Fitting a two-helix minibinder to a phage protein

This site poses a problem of mixed chemistry. The target, a phage protein or one domain of it, offers a largely helical surface where aliphatic and aromatic side chains lie among charged and polar ones. A binder has to cover the greasy parts while leaving the charges access to water or a partner.

Target: MNLTLNDKRVLRLIKVGAENSITGAEISLITKLAERTVQDIISRLITRYGVPIIGVRHGAFRGYFIPANKEELLDGAKAFYNQVQEEQKRLSVLLNADLESYKELLKGADTNV

Starting binder, 63 residues: GLEKILAGLARLEAALAELKRRIDELPNGETDDEGAILRVFGRIWQIRADFRSDIEEELRAMQ

Structure prediction before any mutation:
Amino acid sequence: MNLTLNDKRVLRLIKVGAENSITGAEISLITKLAERTVQDIISRLITRYGVPIIGVRHGAFRGYFIPANKEELLDGAKAFYNQVQEEQKRLSVLLNADLESYKELLKGADTNV
Amino acid sequence: GLEKILAGLARLEAALAELKRRIDELPNGETDDEGAILRVFGRIWQIRADFRSDIEEELRAMQ
Repeated sequence: MNLTLNDKRVLRLIKVGAENSITGAEISLITKLAERTVQDIISRLITRYGVPIIGVRHGAFRGYFIPANKEELLDGAKAFYNQVQEEQKRLSVLLNADLESYKELLKGADTNV
Repeated sequence: GLEKILAGLARLEAALAELKRRIDELPNGETDDEGAILRVFGRIWQIRADFRSDIEEELRAMQ
């Protein structure tokens, strides 16, 4: 299975080494692809083609890069782990709270005007 | 509807636990399989993509 032209355009911009990280917004600006499209391409590069792209939103490794060594792999994996774990926990709490806690707000709002 | 979202959260939690274990094993030198970390990484990306799609479907089904 071959990479599309846009897949190749995005992959060329993702460099080895955390110091050379590039954000999705920067990739979008350079390629003129929508940020959603860039995200879909990166997901496909990782999941279908096995490209070892690390993507984090915060800290020194903000953006996308390919790890240059084991230290970068571990640091990037830890940052990604923490990021996704926090996302999962927040969603779980919100889903549970939406089923129960809004009922408490309705009790306080029973004085309809 | 909600069952798929909850199942997705459970799969994500399991994959995160596996990623944590592999990260902890790598510095110890017993397992030097960077490929295993990358495969779990890709699996988490796929679960997140599926989860986003499932949420979007549920939101559309509500309207």

All structures and binding outcomes here are computational estimates, and none has been measured. Each step changes the incumbent, the best design so far, and is compared with it.

Problem. Binder Leu6, early in the first helix, has no steady contact with the target. Is Leu6Arg likely to hurt the interaction?

Solution. No, it is predicted to help, and Arg6 joins the incumbent. The arginine grazes target Leu95 and Asn96, while binder Asp32 loses its salt bridge to target Lys70. These contacts hardly explain the gain, but a polar side chain may suit this edge position better than leucine.

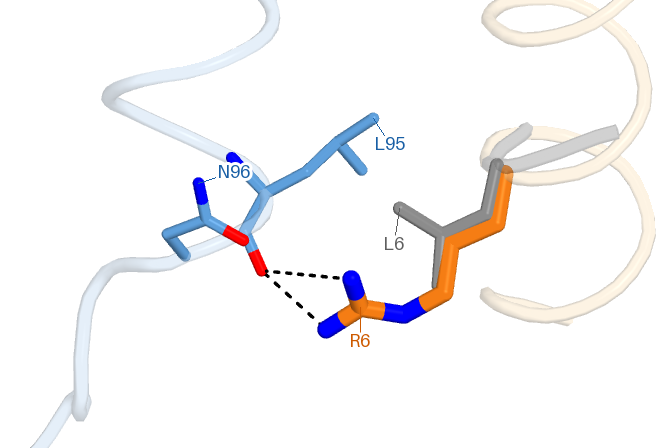
Leu6Arg, with the old side chain in gray, the new one in orange, and target Leu95 and Asn96 in blue. Each close-up shows one of several predicted models, with close polar atoms joined by dashes; a bond that most other predictions lack is treated as absent in the text.

Problem. Binder Leu9 rests against target Ser92 and Leu95, and binder Phe51, in the second helix, against target Leu91. Is a variant with Leu9Tyr and Phe51Val going to bind worse?

Solution. Yes, modelled binding is worse, so the incumbent stays. Tyr9 adds target Gln88 and Leu91 to its contacts, but Val51 scarcely reaches Leu91. Losing the phenyl ring may outweigh the added packing, though either change could be responsible.

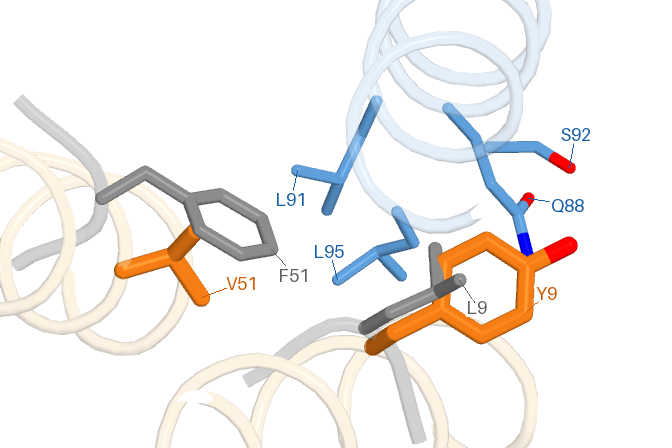
Leu9Tyr and Phe51Val with target Gln88, Leu91, Ser92 and Leu95.

Problem. Binder Leu19, in the first helix, meets target Tyr81, and binder Glu34, in the second, meets target Leu73. Do Leu19His and Glu34Asp together damage the interface?

Solution. Yes, predicted binding suffers greatly, and both are dropped. The binder cannot be placed reliably, leaving no new contacts to read. Histidine is more polar than leucine and aspartate shorter than glutamate, so either might spoil the packing.

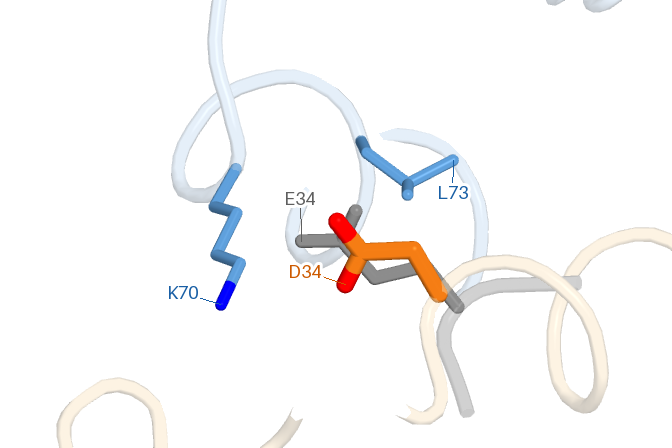
Glu34Asp with target Lys70 and Leu73.

Problem. Midway along the first helix, binder Leu16 touches target Tyr81, Val84, Gln85 and Gln88, while binder Lys20 lies against the same tyrosine. Is Leu16Ile with Lys20Leu an upgrade over the incumbent?

Solution. No, it is computed to be a large downgrade and is discarded. No trustworthy bound arrangement emerges. Isoleucine branches nearer the backbone and may fit poorly, or the long lysine chain may be missed; this step cannot separate the two.

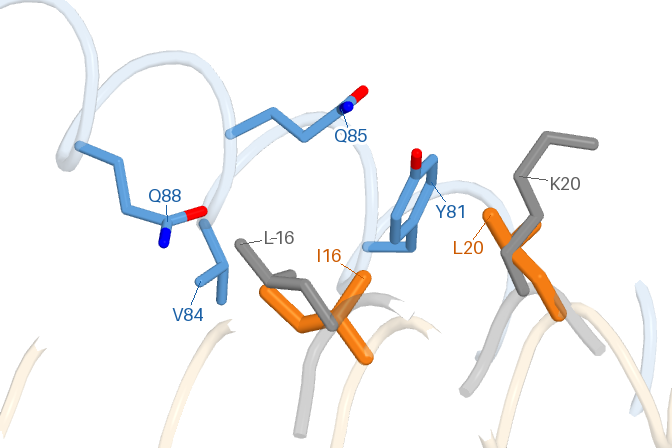
Leu16Ile and Lys20Leu with target Tyr81, Val84, Gln85 and Gln88.

Problem. Binder Ile44, in the second helix, sits against target Phe80 and Val84. Could you say whether Ile44Ala is likely to hurt the interaction?

Solution. Yes, it is expected to hurt, so Ile44 stays. Alanine only brushes Phe80 and loses Val84. Contacts shift elsewhere, including a new hydrogen bond from binder Gln46 to target Thr47, but apparently do not make up for uncovering this hydrophobic patch.

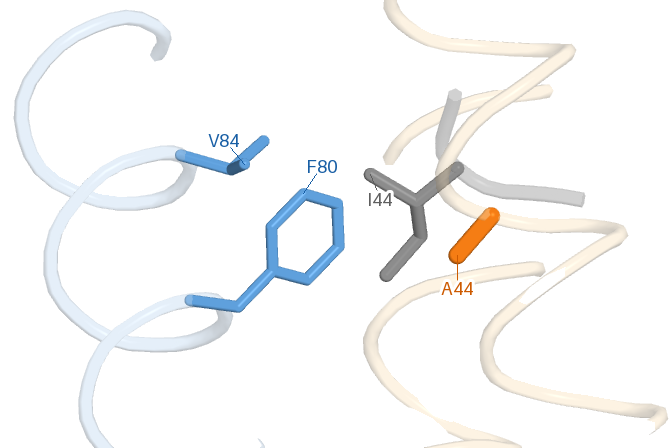
Ile44Ala with target Phe80 and Val84.

Problem. Binder Pro27, at the end of the first helix, makes glancing contact with target Leu74. Is the Pro27Glu variant going to bind worse?

Solution. No, it is predicted to bind far better and becomes the incumbent. Glu27 lies against Leu74 and forms a salt bridge with target Lys78. Farther away, binder Phe51 gains target Ala109, and binder Ile55 gains target Leu105 and Leu106. The benefit need not come from charge: proline lacks a backbone amide hydrogen, and replacing it may let the helix settle.

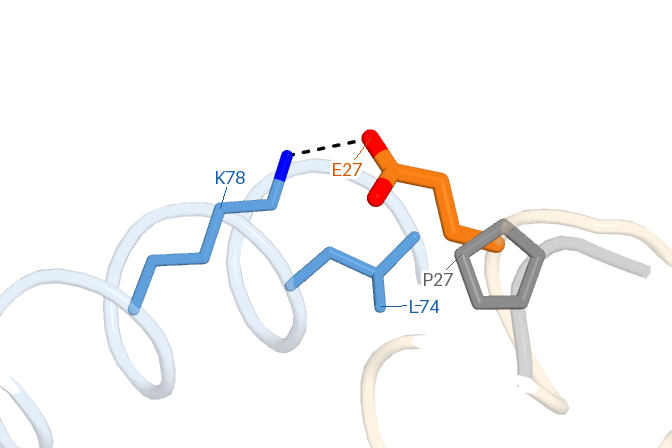
Pro27Glu with target Leu74 and Lys78.

Problem. In the second helix, binder Phe41 contacts target Ile54, Ala77 and Phe80, while binder Gly42 skims target Ile46 and Thr47. Would Phe41Ile with Gly42Ala damage the interface?

Solution. No, modelled binding benefits, and both changes enter the incumbent. Both positions keep their partners. Binder Leu19 gains target Phe80 and binder Leu38 gains target Leu73, though binder Leu59 loses target Leu106. The smaller isoleucine may allow closer seating, and alanine may steady the helix, but neither can be credited alone.

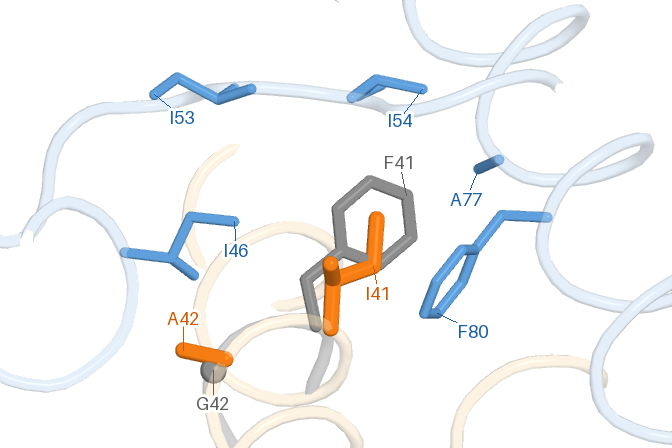
Phe41Ile and Gly42Ala with target Ile46, Ile54, Ala77 and Phe80.

Problem. Binder Ile41 now sits among target Ile54, Ala77 and Phe80. Is Ile41Trp an upgrade for binding?

Solution. No, the prediction is a steep downgrade, and Ile41 remains. Tryptophan keeps those partners, adds target Gly76 and hydrogen bonds to the backbone of target Ile53. However, binder Glu34 loses target Lys70, and binder Ile37 and Leu38 lose target Leu73. The bulky indole probably wedges this part of the helix away.

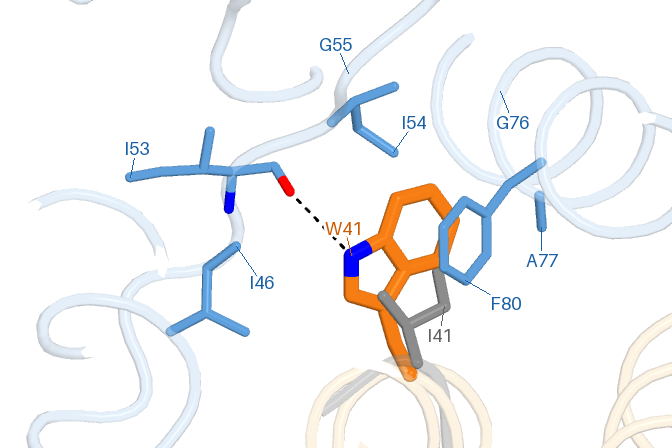
Ile41Trp with target Ile53, Ile54, Gly76, Ala77 and Phe80.

Problem. Binder Leu26, late in the first helix, leans on target Lys70 and Leu74. Is Leu26Phe likely to hurt the interaction?

Solution. No, the computed interaction stays about the same, and the incumbent is kept. Phe26 holds Lys70 but not Leu74, and binder Ile37 loses target Leu73. These peripheral contacts seem to tolerate some rearrangement.

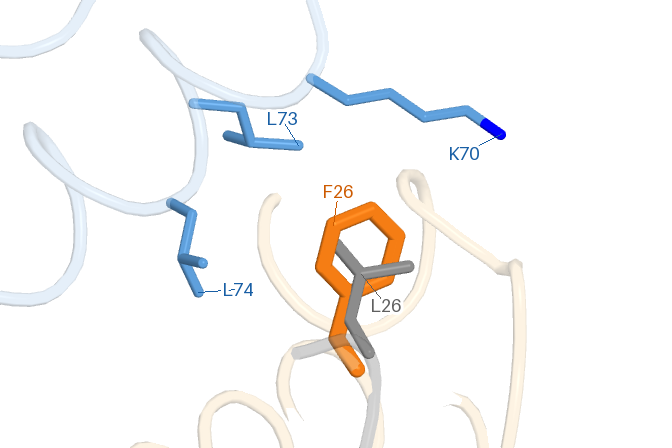
Leu26Phe with target Lys70, Leu73 and Leu74.

Problem. Binder Glu27 touches target Leu74 and pairs with Lys78. Binder Trp45, in the second helix, spans target Ile42, Ser43, Ile46, Tyr64 and Phe80. Will a variant with Glu27Asp and Trp45Tyr bind worse?

Solution. No, it is expected to bind about equally, and neither change is adopted. Asp27 preserves both interactions. Tyr45 keeps Ser43, Ile46 and Phe80, while binder Ile41 loses target Ala77. Both replacements conserve the side chain's character, which may be enough.

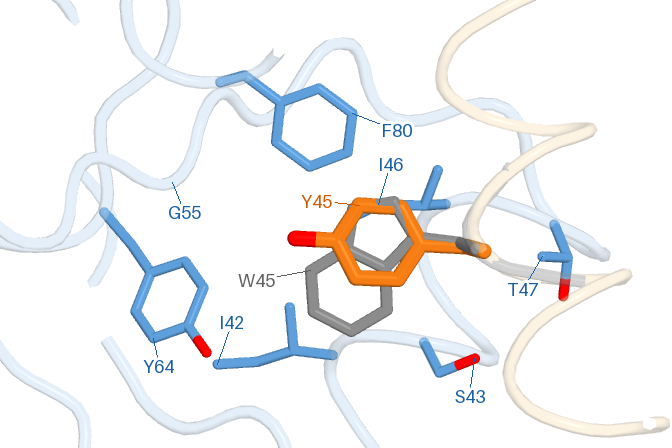
Trp45Tyr with target Ile42, Ser43, Ile46, Tyr64 and Phe80.

Problem. Binder Ala42 is only just in contact with target Ile46 and Thr47. Can you tell whether Ala42Trp damages the interface?

Solution. Yes, predicted binding suffers, so Ala42 stays. Tryptophan presses against target Ile46 and Gly50, and this added contact does not explain the loss. A large ring may be awkward to accommodate so near the target.

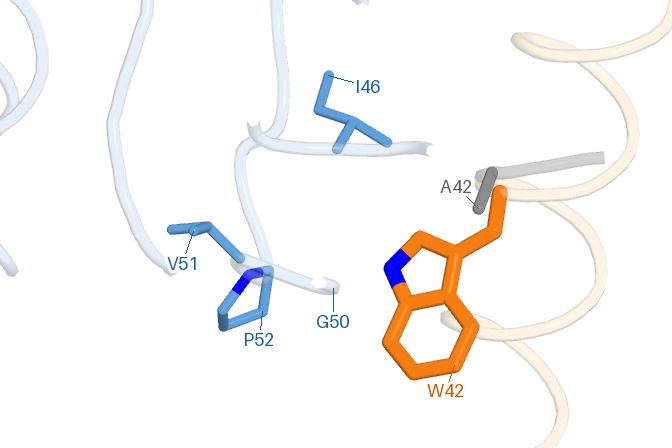
Ala42Trp with target Ile46, Gly50, Val51 and Pro52.

Problem. In the incumbent, binder Arg6 lies along target Leu95. Is Arg6Gln an upgrade?

Solution. No, it is modelled as a sideways move, and Arg6 is retained. Glutamine also rests on Leu95, and binder Arg52 gains a salt bridge to target Asp110. A long polar side chain seems sufficient here, with or without positive charge.

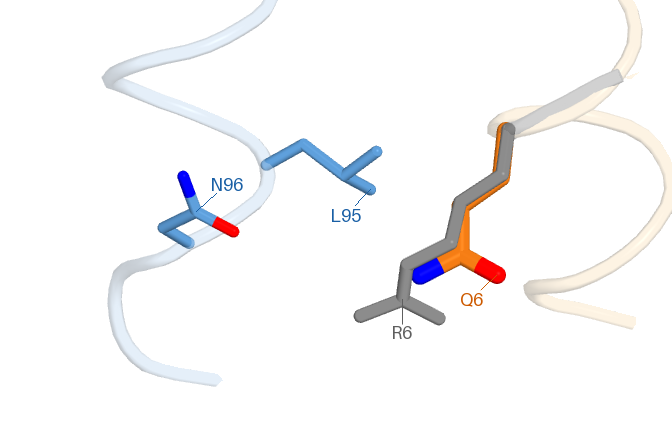
Arg6Gln with target Leu95 and Asn96.

Problem. Binder Leu38, in the second helix, reaches target Pro52 and Leu73. Is Leu38Val likely to hurt the interaction?

Solution. No, the predicted interaction is much the same, and the incumbent stands. The shorter valine keeps Pro52 and gives up Leu73, suggesting that this one contact is dispensable.

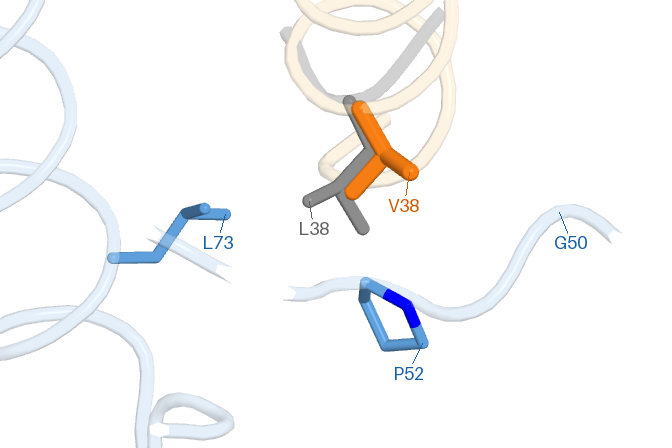
Leu38Val with target Gly50, Pro52 and Leu73.

Problem. Binder Leu19 nestles against target Phe80 and Tyr81, and binder Leu26 against target Lys70 and Leu74. Is a variant with Leu19Val and Leu26Trp going to bind worse?

Solution. Yes, computed binding is worse, and the pair is dropped. Val19 keeps only Tyr81, while Trp26 adds target Leu73, which binder Ile37 loses. Nearby gains include a salt bridge from binder Asp32 to target Lys70. Withdrawing from Phe80 is a plausible cost, though the bulk of tryptophan could also matter.

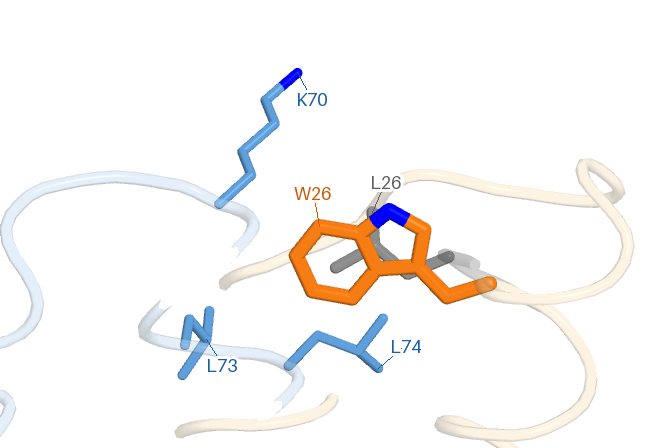
Leu26Trp with target Lys70, Leu73 and Leu74.

Problem. Binder Glu27 touches target Leu74 and forms a salt bridge with target Lys78. Would Glu27Ser damage the interface?

Solution. No, binding is expected to hold, and the incumbent keeps Glu27. Serine retains Leu74 without the salt bridge. The earlier gain at this position therefore probably owes more to removing proline than to pairing charges.

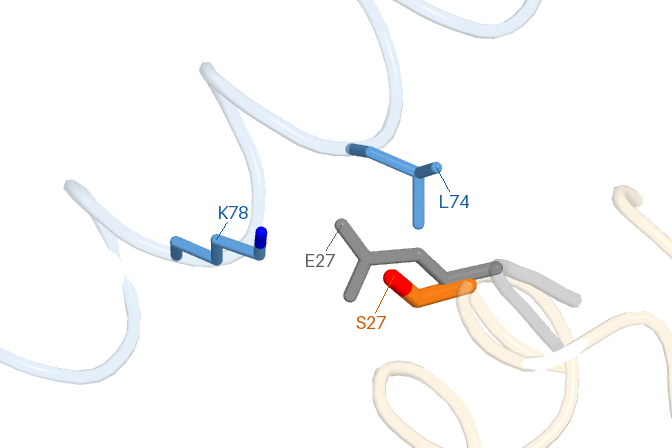
Glu27Ser with target Leu74 and Lys78.

Problem. Binder Trp45 covers target Ile42, Ser43, Ile46, Tyr64 and Phe80. Is Trp45Tyr on its own an upgrade?

Solution. No, the prediction is a sideways move, so Trp45 remains. Tyrosine again gives up Ile42 and Tyr64, and binder Ile41 loses target Ala77. A single aromatic ring over Ser43, Ile46 and Phe80 appears to suffice.

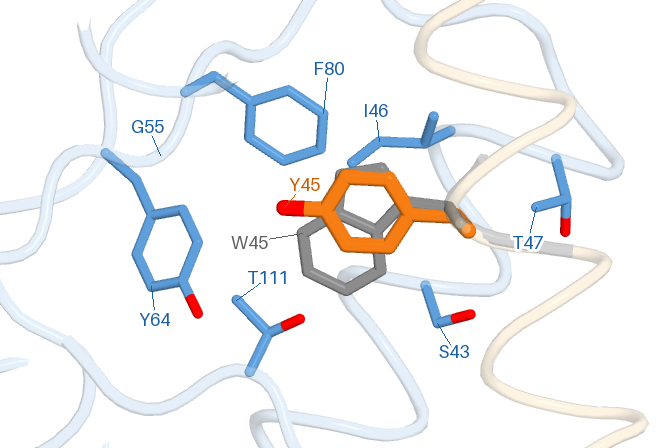
Trp45Tyr with target Ser43, Ile46, Tyr64 and Phe80.

Problem. Binder Leu26 contacts target Lys70 and Leu74. Could you say whether Leu26Gln is likely to hurt the interaction?

Solution. No, the modelled interaction stays about level, and Leu26 is kept. Glutamine touches only Leu74. Binder Glu27 shifts its packing from Leu74 to target Lys78, and binder Asp32 pairs with Lys70. Neighbors may compensate at this rim, where a greasy side chain seems optional.

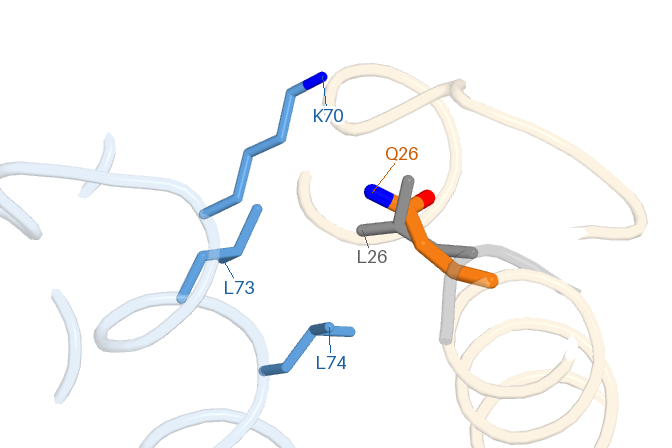
Leu26Gln with target Lys70, Leu73 and Leu74.

The best design overall carries Leu6Arg, Pro27Glu, Phe41Ile and Gly42Ala. It is predicted to bind far better than the start, and its interface is modelled with confidence.

Final binder: GLEKIRAGLARLEAALAELKRRIDELENGETDDEGAILRVIARIWQIRADFRSDIEEELRAMQ

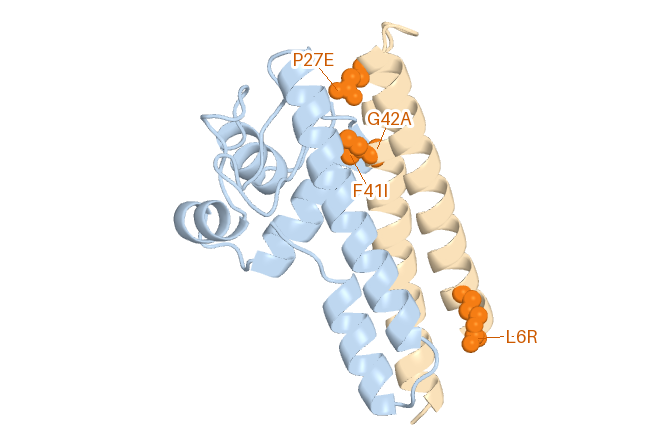
The whole final complex, with the target in pale blue, the binder in pale orange, and side chains that differ from the start as orange spheres.

The predictions favor a binder that covers the target's Phe80, Tyr81 and Val84 with well-fitted hydrophobic side chains. The clearest case is binder Ile44, where alanine falls short. Binder Leu16 and Leu19 share this patch and seem worth preserving, as does Phe51 over target Leu91, though their evidence comes from paired changes. Binder position 45 accepts tryptophan or tyrosine, and a medium-sized Ile41 beside a small Ala42 is the favored combination.

The binder's edges are more forgiving. Position 6 favors arginine or glutamine over leucine, position 26 accepts leucine, phenylalanine or glutamine, and position 38 takes leucine or valine. Position 27 does about equally well with glutamate, aspartate or serine, so its salt bridge appears optional. The predictions argue against proline at 27, trimming the central hydrophobic contacts, and tryptophan at 41 or 42, where touching more of the target comes with weaker modelled binding.